Student: The target is the mannitol operon repressor from Escherichia coli O6:H1: MVDQAQDTLRPNNRLSDMQATMEQTQAFENRVLERLNAGKTVRSFLITAVELLTEAVNLLVLQVFRKDDYAVKYAVEPLLDGDGPLGDLSVRLKLIYGLGVINRQEYEDAELLMALREELNHDGNEYAFTDDEILGPFGELHCVAALPPPPQFEPADSSLYAMQIQRYQQAVRSTMVLSLTELISKISLKKAFQK

The starting nanobody, numbered sequentially like the target, is: EVKLVESGGGLVQPGGSLRLSCAASGRTFSINLMGWYRQTPGKQRDLVAGIGRRGWTAYGDSVKGRFTISRDNTKNTVYLQMNSLKPEDTAVYYCAASSGVLYNASTIDYWGQGTQVTVSS

Co-folded model of the target and the binder:
């Protein structure tokens, strides 16, 4: 005899939907944090960041469109197909910004991350997180409130200096992981126009 | 196409100051980075100062604390205030602009004609 089945058949559907959505959002945010923390190089970090940004944007784009089977099959899927007019991430970003779903700061940060990843693909050089070439674009991100300052003084002890540099690199990297996790998660949480 | 026009170079005594200006015209909507490079004969162009669209700045080690870069996005103009000038600051100063976001010379798309700065007693 299952009394629990009757209770579950009558839960507040709005509350259950909100809880499930919150759990999916938290699971995505946890995965973003984990994936960004795994990247050891600037190149791998930015590849991962843009992949996760792409996932967040795609989830948001799907919210914009009708969900019924007919609309999905005959309109939405052809638009979003890789060869379709909305197949590229750049186009999807412009769509959700143009519709007012994401704000200008989020749009500009997404575009900057895509551009930085692309430029590193063509550059061929390996950069540290604390190279000025990388700190510049990181500091231009709206989602990054402040980058950690570099060590102010080089100590005579070379092992102490190496420790200072390692701490600085770790601080910059941690700042970027947290800032981009917040950005990507905020984009994934946006409420698009429905119905 | 973007065109960069520098002004403000000249002769100055050691310890003096100069202010360089660079106005960008044309299709400037794509310009993310602006800055100043300098070149002495026989050497490569070295970064003096760079500034992003949001105002993040980078400086060459030899000018930190003495030079200040600023940017007026409504005028598409970048300024370089040069204080405490030294004879080793003598060079041709080039305005630079880039549509890229990576802060290095390999991404510079446009260069000005250059303006001479001479620091001599």
């Amino acid at each position: 005899m299952v009394d629990q089945a009757q209770d579950t058949l009558r839960p507040n559907n709005r509350l259950s939907d909100m809880q499930a959505t919150m759990e999916q959002t938290q699971a995505f945010e946890n995965r973003v944090l984990e994936r960004l923390n795994a990247g050891k190089t600037v190149r791998s970090f930015l590849i991962t960041a843009v992949e996760l940004l792409t996932e967040a944007v795609n989830l948001l784009v799907l919210q914009v469109f009708r969900k019924d089977d007919y609309a999905v099959k005959y309109a939405v899927e052809p638009l979003l197909d890789g060869d379709g007019p909305l197949g590229d991430l750049s186009v999807r970003l412009k769509l959700i910004y143009g519709l007012g779903v994401i704000n200008r700061q989020e749009y500009e940060d997404a575009e900057l991350l895509m551009a930085l990843r692309e430029e590193l693909n063509h550059d061929g050089n390996e950069y540290a997180f604390t190279d000025d070439e990388i700190l510049g674009p990181f500091g231009e991100l709206h989602c990054v409130a402040a980058l950690p300052p570099p060590p102010q003084f080089e100590p005579a002890d070379s092992s102490l200096y190496a420790m200072q540099i390692q701490r600085y690199q770790q601080a910059v990297r941690s700042t970027m992981v947290l800032s981009l996790t917040e950005l990507i998660s905020k984009i994934s949480l946006k409420k698009a126009f429905q119905k | 196409e973007v065109k960069l026009v520098e002004s403000g170079g000249g002769l100055v005594q050691p310890g003096g100051s100069l202010r360089l200006s660079c106005a960008a015209s044309g299709r400037t909507f794509s310009i993310n980075l602006m800055g100043w490079y300098r070149q002495t004969p026989g050497k490569q162009r070295d970064l003096v100062a760079g500034i992003g669209r949001r105002g993040w700045t980078a400086y060459g080690d030899s000018v930190k604390g003495r030079f200040t870069i600023s940017r007026d996005n409504t005028k598409n103009t970048v300024y370089l205030q040069m204080n405490s000038l030294k004879p080793e600051d003598t060079a041709v100063y080039y305005c630079a602009a880039s549509s890229g976001v990576l802060y290095n010379a390999s991404t510079i798309d446009y260069w000005g004609q250059g303006t001479q700065v001479t620091v001599s007693s």

Tutor: Every structure and change in binding described here is predicted, and none is measured.

Student: Is W56A in the binder likely to hurt the interaction?

Tutor: No, it is predicted to help, and this variant becomes the parent. In CDR2, W56 lies against target L135, G136, G139 and E140. Alanine gives up the first two but keeps the others, including a backbone hydrogen bond to E140. Glycines leave this face of the target helix flat, so a small side chain may fit more comfortably.

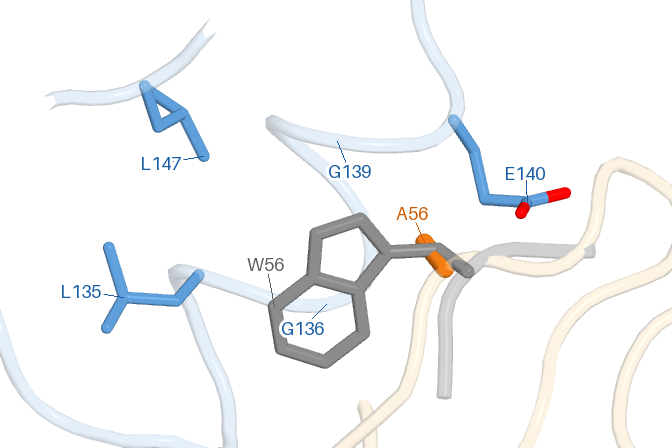
W56A beside target L135, G136, G139 and E140, with the old side chain gray, the new one orange and target residues blue. The close-ups each come from a single predicted structure, whose polar contacts are dashed; a bond that most other predictions lack is treated as absent in the text.

Student: Which way does V101L/L102G shift affinity?

Tutor: Sharply downward, by prediction. In the parent's CDR3, V101 touches target L112, A115 and L116, while L102 nestles among L116, E119, L120, D123, Y127 and E133. The variant cannot be placed reliably on the target. Glycine would remove much hydrophobic contact, but either substitution could be responsible.

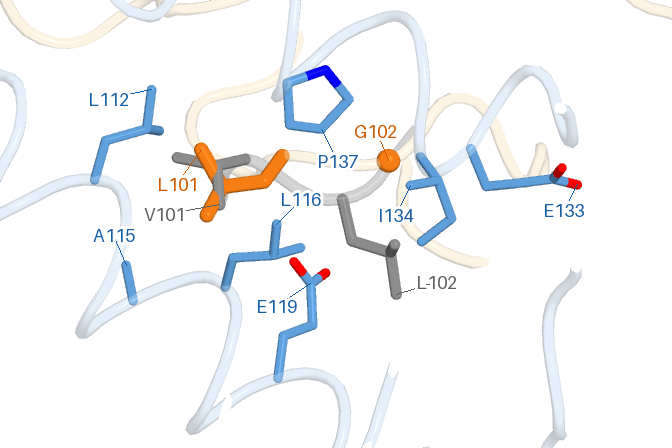
V101L/L102G with target L112, A115, L116, E119 and E133.

Student: What's the verdict on A56W/L102G?

Tutor: Unfavorable, with much weaker predicted binding and no dependable docking arrangement. A56W undoes the earlier gain, and L102G again removes the side chain lying against target L116 and L120. That casts suspicion on glycine, although neither pair isolates it.

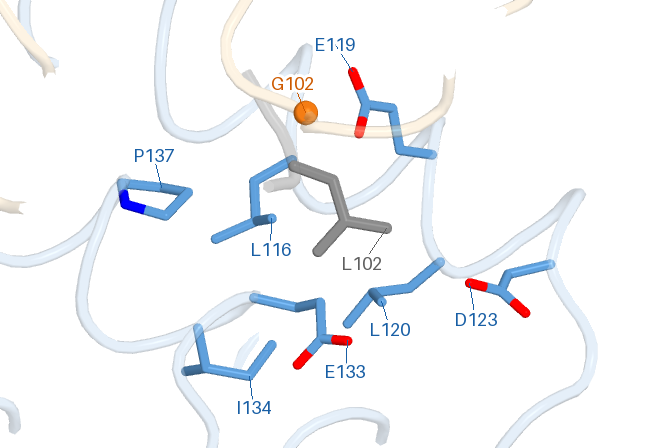
L102G with target L116, E119, L120, D123 and E133.

Student: Would you keep A56L or drop it?

Tutor: Drop it; computed binding suffers badly. Leucine still touches target G139 but loses alanine's packing and backbone hydrogen bond with E140. Hydrogen bonds from binder G55 to target E140 and binder R54 to target H142 also go, although binder Y103 gains one to E140. The branched side chain probably unsettles CDR2.

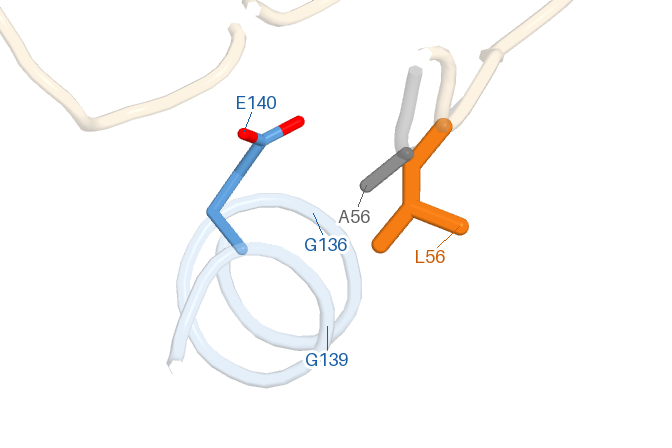
A56L with target G136, G139 and E140.

Student: Is A56K likely to hurt?

Tutor: Yes, it is expected to weaken binding, so alanine stays. Lysine retains the contacts with target G139 and E140 but forms no salt bridge. Binder G55 loses its backbone hydrogen bond to E140, and binder L102 loses touch with target D123 and Y127. A nearby acid is apparently not enough to make a positive charge useful.

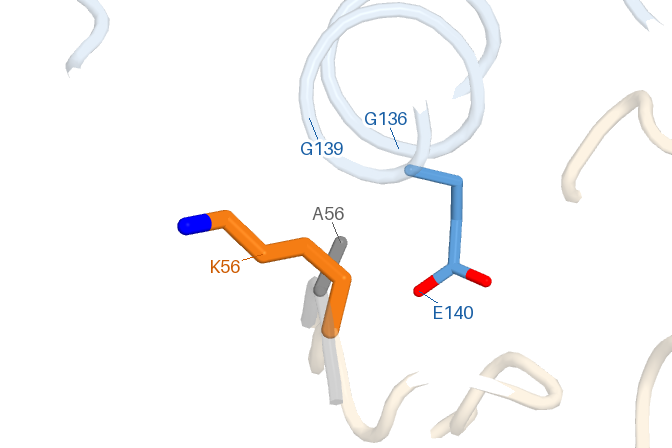
A56K with target G136, G139 and E140.

Student: In which direction does R53H/Y103D move affinity?

Tutor: Steeply down in the prediction, with no trustworthy binding arrangement. In the parent, R53 hydrogen-bonds through its backbone to target E140. Binder Y103 pairs backbone to backbone with target E133 and covers E133, G136 and P137. Aspartate would replace that ring with a negative charge near an acidic surface, a plausible cause, though R53H may contribute.

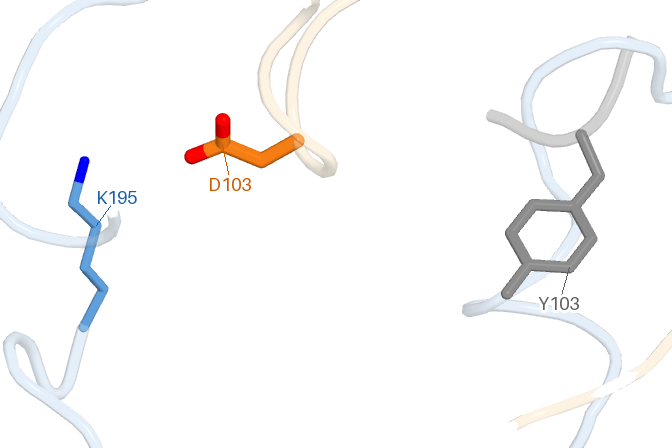
Y103D, with the old binder laid onto the new pose and target K195 drawn.

Student: What's the verdict on V101L alone?

Tutor: Strongly unfavorable for modelled binding. Leucine keeps valine's contacts with target L112, A115 and L116 and its backbone hydrogen bond to E119. The losses come elsewhere: binder R54 to target L141, binder G55 to target E140, and binder L102 to target D123. The extra carbon may displace the whole nanobody, so keeping local contacts does not guarantee a good fit.

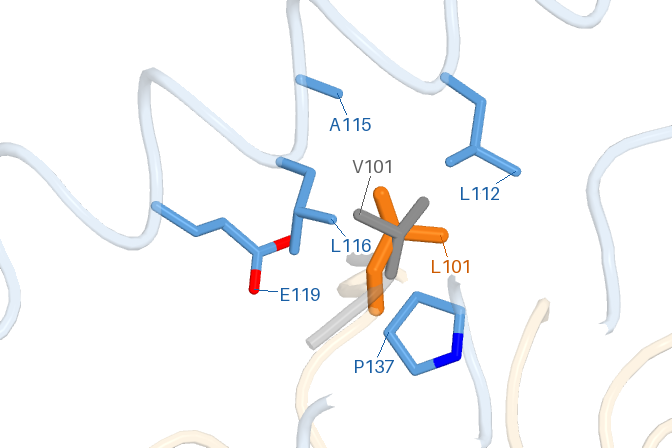
V101L with target L112, A115, L116 and E119.

Student: Would you keep R53H/A58T?

Tutor: Drop it; predicted binding suffers. H53 preserves the backbone hydrogen bond to target E140. T58 rests against target D132, as alanine does, and adds a hydrogen bond to its backbone. However, binder Y103 loses its packing against target E133, G136 and P137, which may outweigh the new bond. Neither substitution can be blamed separately.

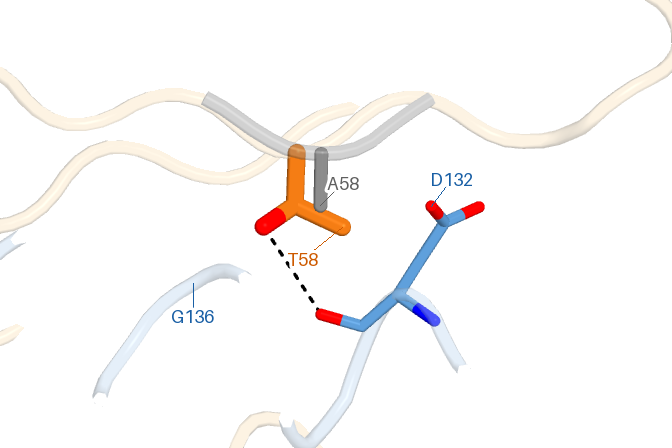
A58T with target D132 and G136.

Student: Could you tell me whether R54S/N104K is likely to hurt?

Tutor: Yes, the computed interaction weakens. Serine still hydrogen-bonds to target E140 but lacks arginine's reach to L141 and H142. In CDR3, N104 hydrogen-bonds to target D123 and Y127; lysine keeps the Y127 bond and forms a salt bridge with D123. Meanwhile, binder L102 loses contact with both. The salt bridge seemingly cannot repay the combined losses.

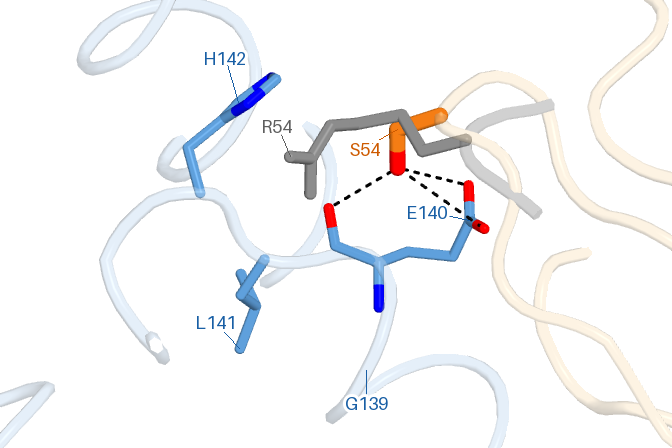
R54S with target G139, E140, L141 and H142.

Student: Predict how Y103W/T107S shifts affinity.

Tutor: Upward; affinity is expected to rise, and both substitutions join A56 in the parent. Tryptophan keeps tyrosine's backbone pairing with target E133 and its packing against E133, G136 and P137. Its broader ring may cover that surface better. Binder T107 only grazes target E119, and serine makes no lasting contact, while binder L47 now meets target D132. The credit belongs to the pair.

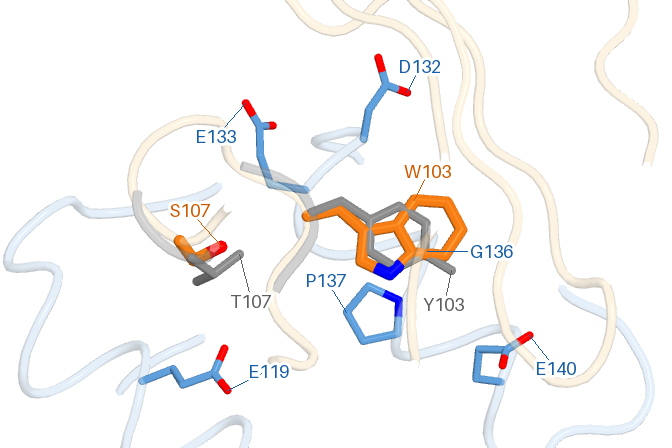
Y103W/T107S with target E119, D132, E133, G136 and P137.

Student: And the verdict on L33F/N104S?

Tutor: Favorable: predicted binding improves, making this the new parent. Binder position 33, in CDR1, has no persistent target contact with either side chain. S104 merely brushes target D123, Y127 and E133, giving up asparagine's hydrogen bonds to the first two, and binder L47 leaves target D132. These contacts do not explain the gain.

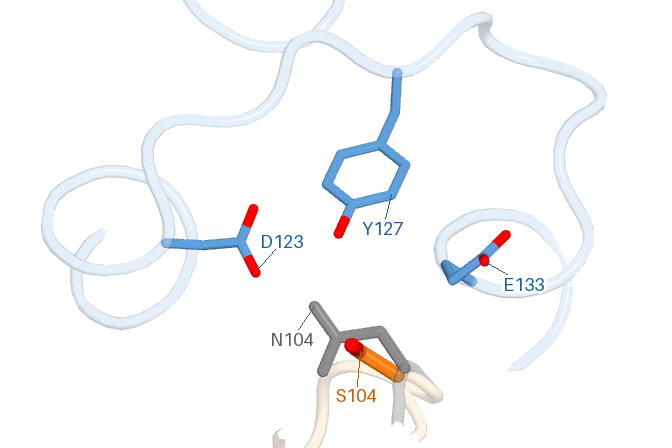
N104S with target D123, Y127 and E133.

Student: Keep or drop A58N/L102Y?

Tutor: Drop it; modelled binding falls steeply. N58 only skims target D132, where alanine packs. Y102 reaches the same target residues as leucine, but binder W103 loses its backbone pairing and packing with target E133, and binder G55 loses its bond to target E140. CDR3 gains some contacts elsewhere. Tyrosine may be too bulky for this spot, though A58N could share the blame.

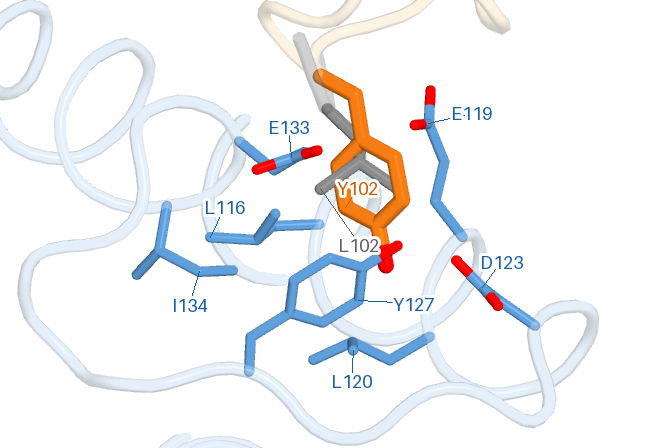
L102Y with target L116, L120, D123, Y127 and E133.

Student: Is L102W/W103H likely to hurt the interaction?

Tutor: Yes, severely, according to the prediction, which yields no reliable placement. Tryptophan may crowd leucine's site beside target L116, L120 and Y127, while histidine offers less surface to target G136 and P137. Their effects cannot be separated, and the parent stands.

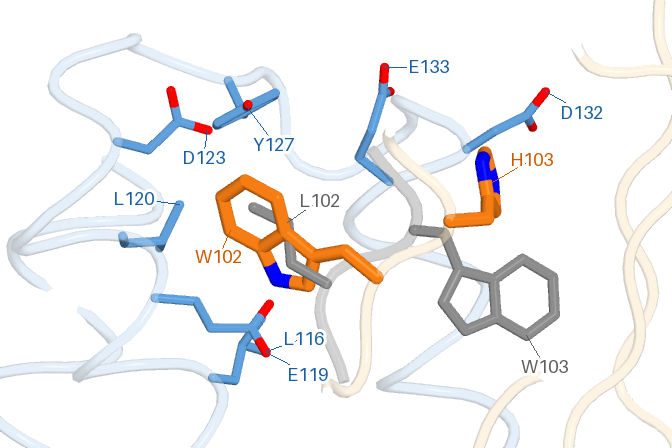
L102W/W103H with target L116, L120, Y127 and E133.

Student: Which way does A56K shift affinity in the current parent?

Tutor: Downward again, by prediction. Lysine keeps alanine's contacts and also reaches target G136, but binder G55 once more loses its backbone hydrogen bond to target E140. The repeated loss suggests that lysine disturbs the neighboring backbone.

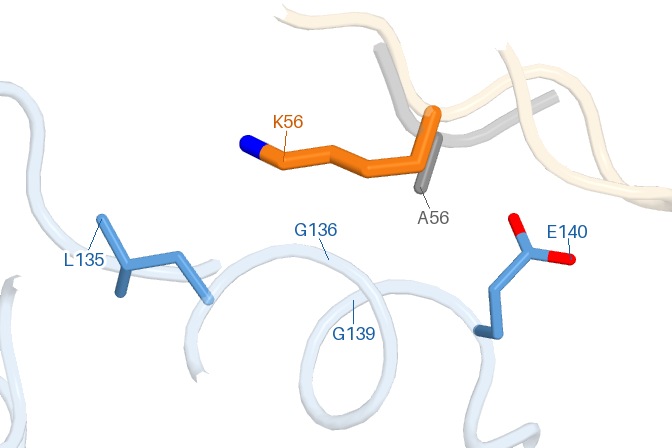
A56K with target L135, G136, G139 and E140.

Student: Which design is best overall?

Tutor: The one carrying L33F/W56A/Y103W/N104S/T107S, predicted to bind far better than the start: EVKLVESGGGLVQPGGSLRLSCAASGRTFSINFMGWYRQTPGKQRDLVAGIGRRGATAYGDSVKGRFTISRDNTKNTVYLQMNSLKPEDTAVYYCAASSGVLWSASSIDYWGQGTQVTVSS

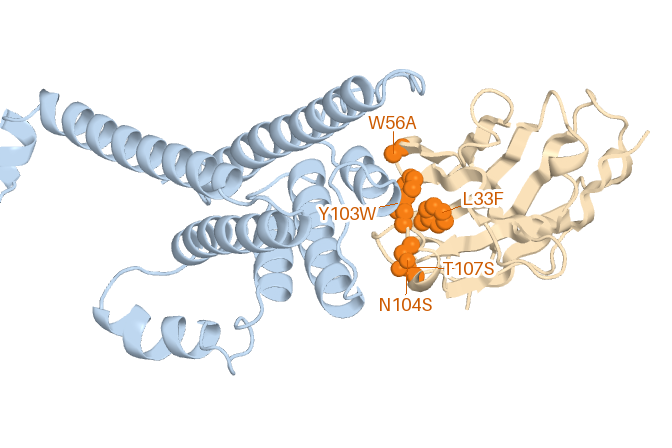
The final complex, with the target pale blue, the binder pale orange and side chains that differ from the start as orange spheres.

Student: What does this target want from a binder?

Tutor: The predictions favor a CDR2 whose backbone, from positions 53 to 56, hydrogen-bonds to target E140. The best design has arginine at 54 reaching target L141 and H142, and alanines at 56 and 58. In CDR3, they favor valine at 101 and leucine at 102 against the hydrophobic patch around target L116, with both backbones bonded to target E119. A broad aromatic ring at 103 suits target G136 and P137, while hydrogen bonds from binder 104 appear dispensable.

They disfavor tryptophan, leucine or lysine at binder 56, and leucine at 101. Glycine or aromatics at 102, and aspartate or histidine at 103, also look risky, though that evidence comes from paired substitutions. Preserving the fit of both loops appears more valuable than adding a positive charge against this acidic surface.